Mutating a nanobody against an SRPBCC family protein

The surface this nanobody covers is a patch of strands and surrounding loops, where exposed aromatic side chains lie among acidic ones. It belongs to an SRPBCC family protein from Streptomyces alkaliphilus.

Target: MLKVGSLDSPSAALTLSRPVRPFDDELMLDFLVTARGEWGRVETAVSVWVTDGLGDFLASLSEDFRGWKGSRVWKSPDHSLRVSAEHRSRGRVHLTWTLSGTDIERPWDFSCTTVHPAGEDMRHLAADVRDFLRVATE

Starting nanobody: QVQLVESGGGLVQPGGSLRLSCAASGFTFSNYIMNWYRQVPGQGLEWVTSIFYTGDSGYADSVKGRFTVSRDNPKSTVSLQMNSLKPEDTGVYYCMAYTKFRGGKYHWGQGTQVTVSS

Structure prediction before any mutation:
Amino acid sequence: MLKVGSLDSPSAALTLSRPVRPFDDELMLDFLVTARGEWGRVETAVSVWVTDGLGDFLASLSEDFRGWKGSRVWKSPDHSLRVSAEHRSRGRVHLTWTLSGTDIERPWDFSCTTVHPAGEDMRHLAADVRDFLRVATE
Amino acid sequence: QVQLVESGGGLVQPGGSLRLSCAASGFTFSNYIMNWYRQVPGQGLEWVTSIFYTGDSGYADSVKGRFTVSRDNPKSTVSLQMNSLKPEDTGVYYCMAYTKFRGGKYHWGQGTQVTVSS
Repeated sequence: MLKVGSLDSPSAALTLSRPVRPFDDELMLDFLVTARGEWGRVETAVSVWVTDGLGDFLASLSEDFRGWKGSRVWKSPDHSLRVSAEHRSRGRVHLTWTLSGTDIERPWDFSCTTVHPAGEDMRHLAADVRDFLRVATE
Repeated sequence: QVQLVESGGGLVQPGGSLRLSCAASGFTFSNYIMNWYRQVPGQGLEWVTSIFYTGDSGYADSVKGRFTVSRDNPKSTVSLQMNSLKPEDTGVYYCMAYTKFRGGKYHWGQGTQVTVSS
């Protein structure tokens, strides 16, 4: 289980959990993303390639600790998880996590934001995500 | 009620091309990851390629650059374009549908034979 921290008091606590390989000889990984708050919880299953770059995406943000303009975005191949990153004042990275259902007949989405110091803390988050995904492949 | 029907297999010379098709019915096609597997003589079942409803796809190293998977969600079909075929590609090719909804479900087709021989 990986808990995503935040500098602020976010409206929802975000966790990644239950990584599994659905097939022995596929390069695909499934895991759960859960957002939990006083209002309840929202959860979706995410399918990614093991070579998918969520960890690398987060690491790239840590390399640009001085900032960037606009948003940088990563999406899972099934589009059930989207991460949008903005660099804001005082060297803070705002990550907006959008969880979506993939049932075409019952669409839904939910977003929450976590706030992270640029640089070292973002590097630690990237490492934690890489470790979470790497343990699943073993 | 669920059906996956493969077609397009046959005999082809090395270096040739084939296009496989899989027609799906009895389930909500757009909710499924579509897959191609093959049974090579004397070996186990081998994953070839997968494609998400979004069009995002992945390939086994042995076919990368030679095979292209595609899907037509309105028509509930998935296709496999196989180019530069080698004798090692000989086998029975199976279409498989997977969804992680409701605890995970798998549906398999009956297979279509591909033979690459001079």

Every structure and every effect on binding described here is computed rather than measured. Numbering runs sequentially along each chain and follows no antibody scheme. Mutations are always in the binder, and each variant is compared with the baseline, the best design so far.

1. Would you expect I33L + K100I to destabilise the complex? No, it is likely stabilised, and this variant becomes the baseline. In CDR1, L33 keeps the contact with target M28 and also reaches F23. In CDR3, I100 still touches target D30 and A45 but gives up lysine's hydrogen bond to S47 and salt bridge with D78. Better hydrophobic packing, and a new hydrogen bond from binder Y37 to target D25, may outweigh those losses.

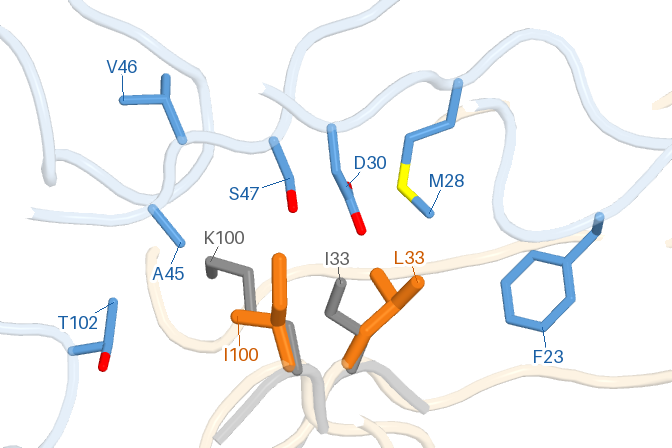
I33L and K100I near target F23, M28, D30, A45 and S47, with old side chains gray, new ones orange and target residues blue. In every panel, a dashed line is a polar contact in that particular model; the discussion ignores those that don't recur across predictions.

2. What is the verdict on Y53H + S57N? Beneficial, by prediction, so both CDR2 mutations carry forward. Tyrosine 53 rests on target I104, whereas the smaller histidine lies against D78, where its polar ring may suit the acid. Position 57 only grazes target W49 with either side chain.

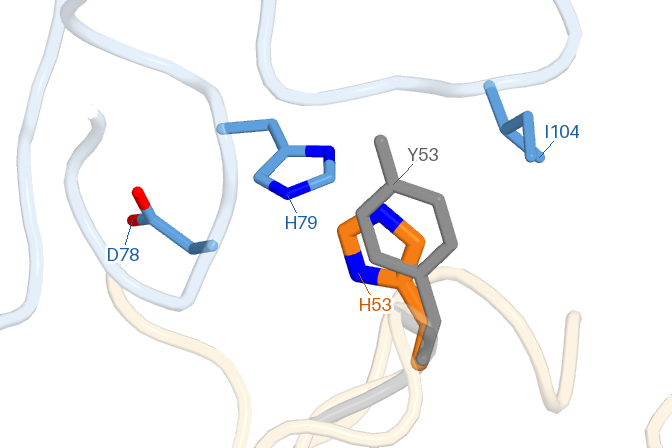
Y53H with target D78, H79 and I104.

3. With I100F + Y106F, does binding drop? No, it is predicted to hold about steady, and the baseline stands. F100 leaves target T102 and spreads onto V20, F31 and L32. Binder F106 stays on target F23 but lacks the hydroxyl that bonds to the P22 backbone. Gain and loss may cancel, or both may be small.

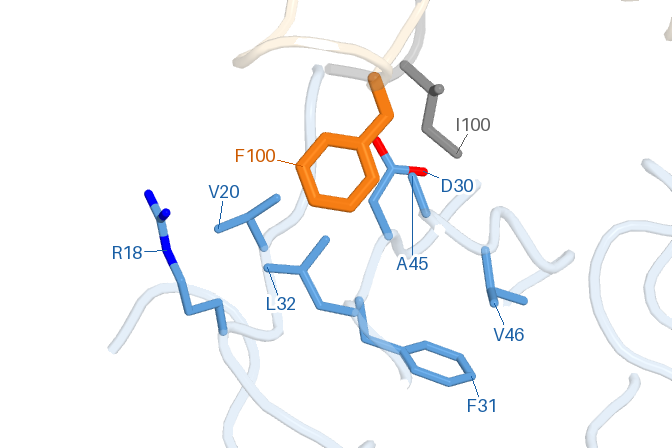
I100F with target V20, D30, F31, L32 and A45.

4. Is S50N + G58E favourable or unfavourable? Strongly unfavourable in the model, so it is discarded. In CDR2, serine 50 sits against target W49, which asparagine hardly reaches. E58 gains contact with that tryptophan but brings a negative charge close to target D52, and binder D56 loses its hydrogen bond to W49. Repulsion and a disturbed fit could both contribute.

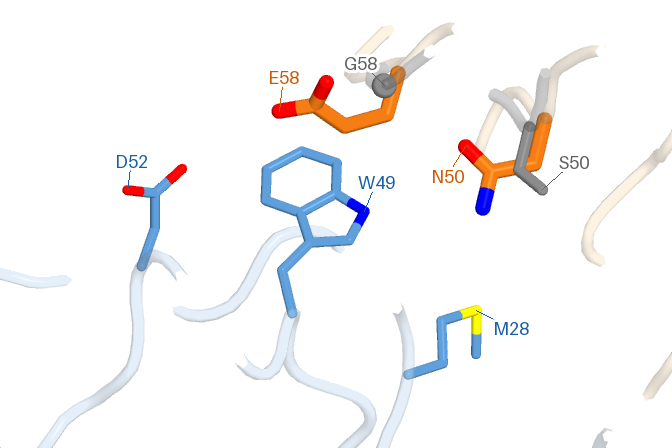
S50N and G58E with target M28, W49 and D52.

5. What happens if we go with S50E + D56L? Predicted binding gets much weaker, and we keep the baseline. No reliable pose emerges, so the new contacts are unknown. In the baseline, S50 touches target W49, while D56 hydrogen-bonds to it and lies on P77. Glutamate may crowd the ring, and leucine's side chain cannot accept a hydrogen bond.

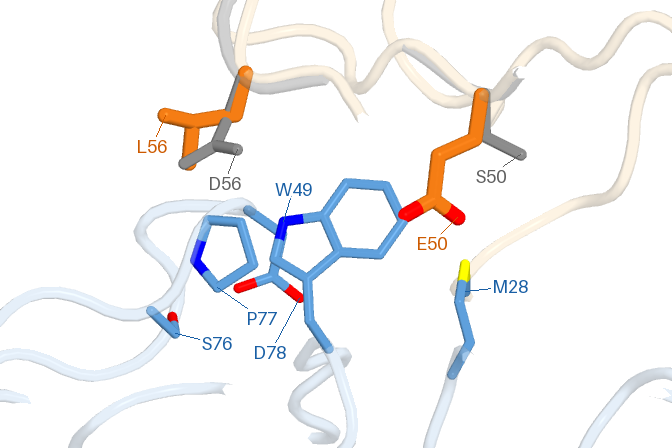
S50E and D56L laid onto the earlier design's pose, near target M28, W49 and P77.

6. Would you expect H53N + G58W to destabilise the complex? Yes, it is likely destabilised severely, and neither mutation is kept. Asparagine retains little of histidine's contact with target D78. W58 lies against target W49, which glycine only brushes, so added contact there evidently guarantees nothing. The contacts do not explain so large a loss.

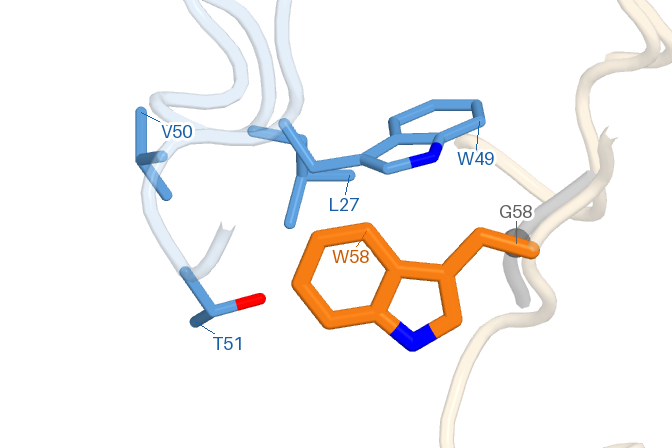
G58W with target L27, W49, V50 and T51.

7. And the verdict on T54E + I100F? Highly detrimental, by prediction, so the baseline stays. In CDR2, E54 keeps only target H79, losing threonine's hydrogen bond to the P77 backbone and its contact with D78. Binder L33 also slips off target F23. F100 makes the same contacts as in variant 3, where it is tolerated, so suspicion falls on placing glutamate beside an acidic loop.

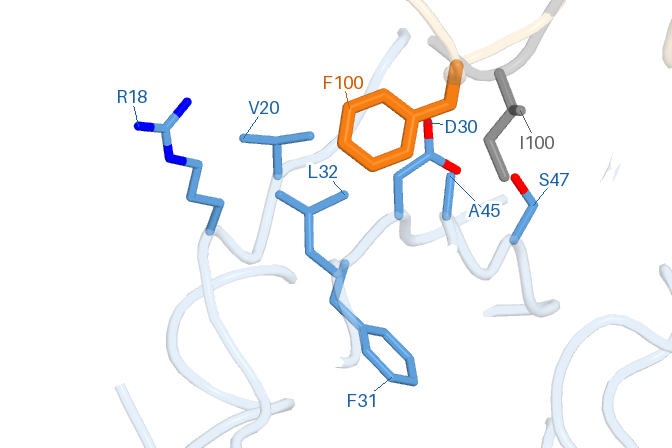
I100F with target V20, D30, F31, L32 and A45.

8. How does G58R + I100K fare: does binding drop? No, predicted binding climbs, giving a new baseline. R58 lies on target W49 and forms a salt bridge with D52, while the restored K100 recovers its bridge with target D78. Both plausibly profit from this acidic surface. Binder T28 also gains a hydrogen bond to target E105, and binder Y98 reaches target M28.

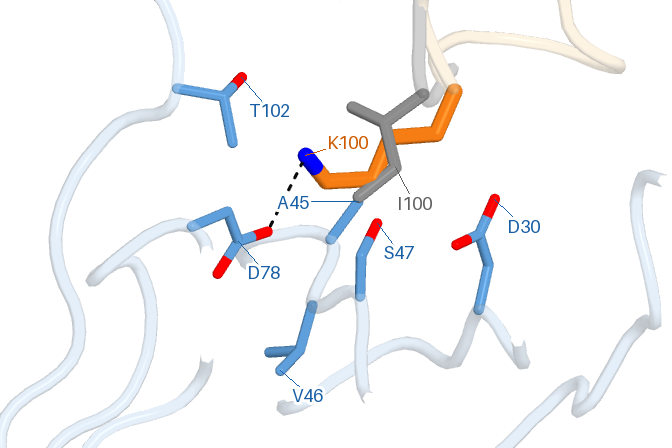
I100K with target D30, A45, V46, S47 and D78.

9. Would you call F101V + G104P favourable or unfavourable? Favourable in the model, and both CDR3 mutations are adopted. Phenylalanine 101 touches target T102, and the smaller valine adds D103. Position 104 has no lasting target contact before or after, though proline may stiffen the loop. Binder R102 gains a salt bridge with target D103, at the price of approaching the positive R106, and binder K100 leaves target D30.

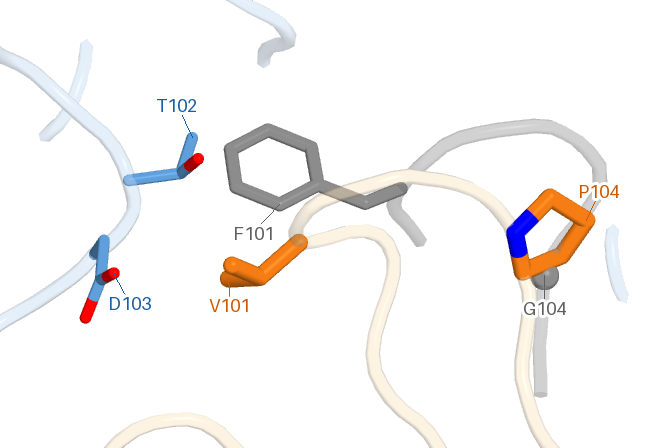
F101V and G104P near target T102 and D103, with the old binder laid onto the new pose.

10. What happens with F52W + R102K? Predicted binding is roughly unchanged, so the baseline remains. In CDR2, tryptophan covers the same target residues as phenylalanine: M28, S47, W49, P77 and D78. K102 loses arginine's bridge with target D103 and remains near R106. The larger ring seems to fit, and that bridge may be dispensable.

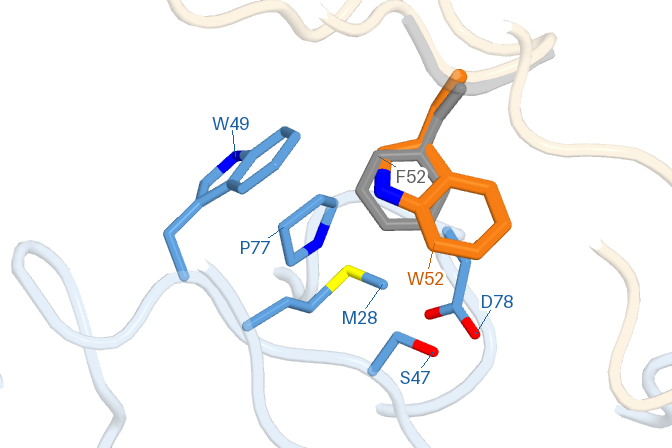
F52W with target M28, S47, W49, P77 and D78.

11. Would you expect N31K + K100Y to destabilise the complex? Yes, it is likely destabilised, and we set it aside. In CDR1, K31 touches target D103 but loses asparagine's hydrogen bonds to it and to the I104 backbone. Y100 trades lysine's bonds with target S47 and D78 for packing around V20, F31 and L32 and a backbone hydrogen bond to R18. Binder S30 gains backbone bonds to the target as binder T28 lets go of E105. The replacements apparently fall short.

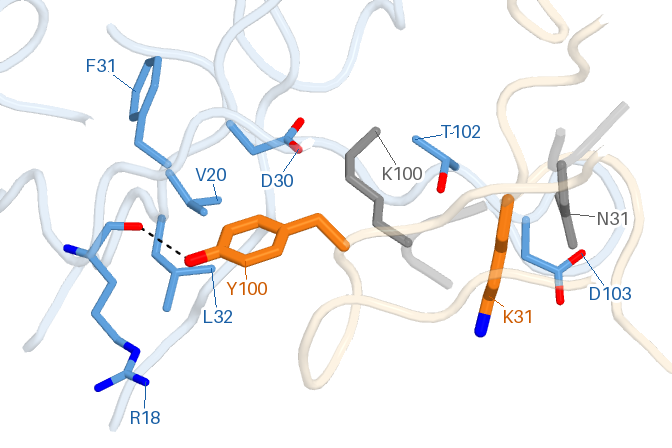
N31K and K100Y with target R18, V20, F31, L32 and D103.

12. What is your verdict on F52Y + K100E? Very detrimental, by prediction, and it is dropped. Y52 preserves phenylalanine's contacts and adds a hydrogen bond to target S47. E100 loses lysine's links to target S47 and D78 and lies against another acid, D30, while binder R102 loses its salt bridge. Charge reversal is the likelier cause, though it is not tested alone.

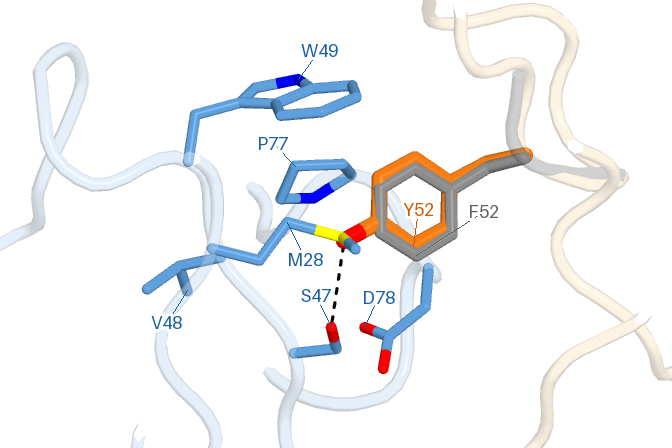
F52Y with target M28, S47, W49, P77 and D78.

13. With D56L + Y98G, does binding drop? Yes, predicted binding drops sharply, leaving the baseline in place. L56 keeps target P77 but loses both packing and a hydrogen bond with W49. In CDR3, Y98 covers target P22, F23 and M28 and hydrogen-bonds to D30, whereas glycine scarcely reaches F23. Either loss could be costly, since two parts of the interface are stripped at once.

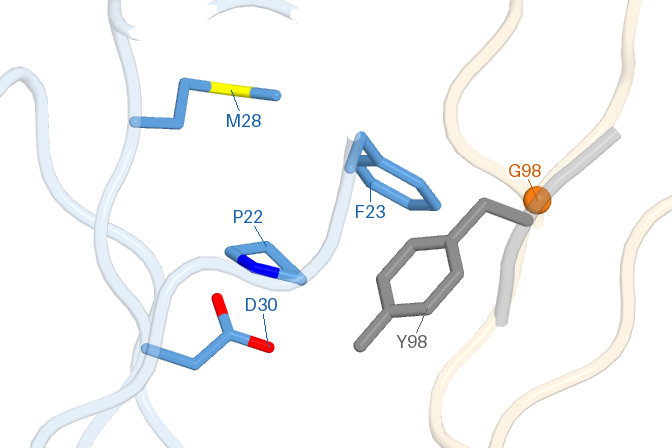
Y98G with target P22, F23, M28 and D30.

14. Is R58E + K100F favourable or unfavourable? Unfavourable in the model, so neither is retained. E58 still lies on target W49, and F100 touches target D30, A45 and T102. However, the salt bridges with target D52 and D78 disappear, along with the hydrogen bond to S47. Packing alone seems unable to replace them.

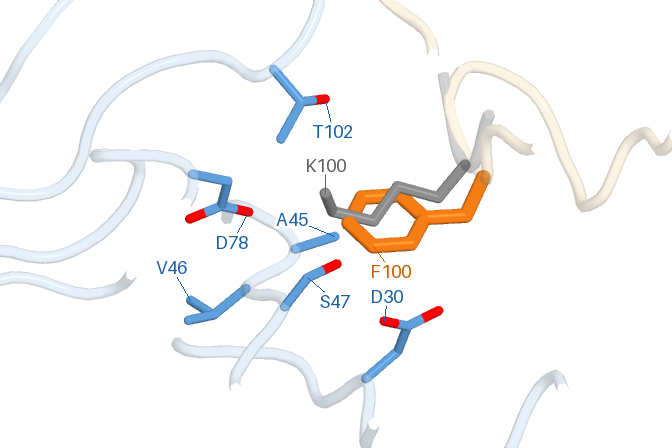
K100F with target D30, A45, S47, D78 and T102.

15. What happens if we choose R58G + V101F? Predicted binding gets weaker, and the baseline holds. Both positions return to their starting residues. Glycine gives up the bridge with target D52 and most contact with W49. F101 touches target D103 but no longer T102, and binder R102 loses its bridge. This supports keeping arginine and valine without separating their contributions.

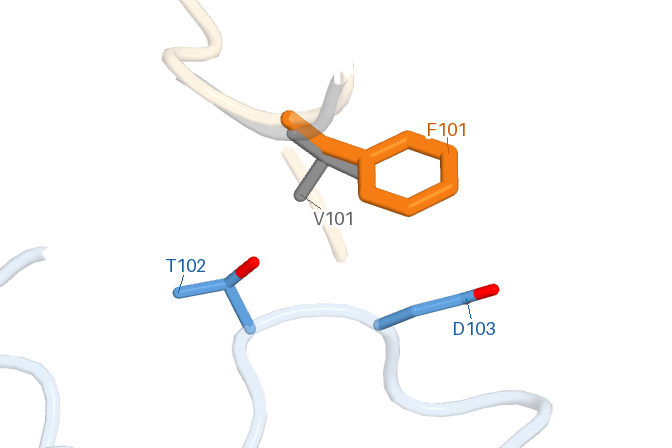
V101F with target T102 and D103.

16. Would you expect F52V + D56E to destabilise the complex? Yes, it is likely destabilised, so it is not adopted. Valine keeps target W49, P77 and D78 but loses M28 and S47. E56 preserves the hydrogen bond to target W49 without aspartate's packing against it, and binder Y98 loses target M28. Thinner coverage of this central patch probably explains the decline.

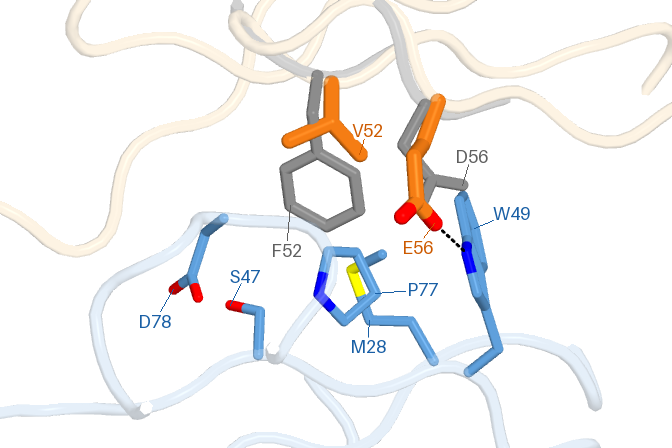
F52V and D56E with target M28, S47, W49, P77 and D78.

The best design overall is variant 9, which carries I33L + Y53H + S57N + G58R + F101V + G104P. It is predicted to bind far better than the starting nanobody, with a confidently modelled interface.

Final nanobody: QVQLVESGGGLVQPGGSLRLSCAASGFTFSNYLMNWYRQVPGQGLEWVTSIFHTGDNRYADSVKGRFTVSRDNPKSTVSLQMNSLKPEDTGVYYCMAYTKVRGPKYHWGQGTQVTVSS

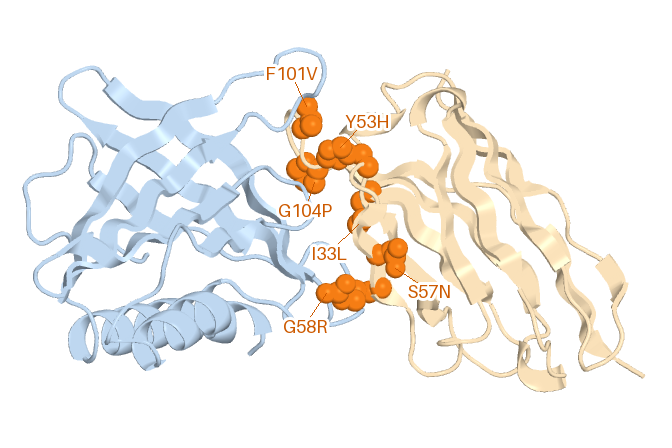
The whole final complex, with the target pale blue, the binder pale orange and side chains that differ from the start as orange spheres.

What, then, does this target want? Since the mutations come in pairs, preferences at single positions are inferences. The predictions favour a large aromatic at binder position 52, spanning target M28, W49 and P77, with L33 and Y98 covering target F23 and M28. Around that core they favour keeping the binder's compact polar residues: S50 and D56 at target W49, H53 and T54 on the loop holding target P77 and D78, and N31 at target D103 and I104.

They also favour positive charges that meet acids, with binder R58 at target D52 and binder K100 at target D78, although position 100 can accommodate hydrophobic residues. In CDR3, valine at 101 together with proline at 104 is preferred. The changes to avoid, on these predictions, are glutamate at binder positions 50, 54, 58 or 100, shrinking the aromatics at 52 or 98, and giving up the hydrogen bond from position 56 to target W49.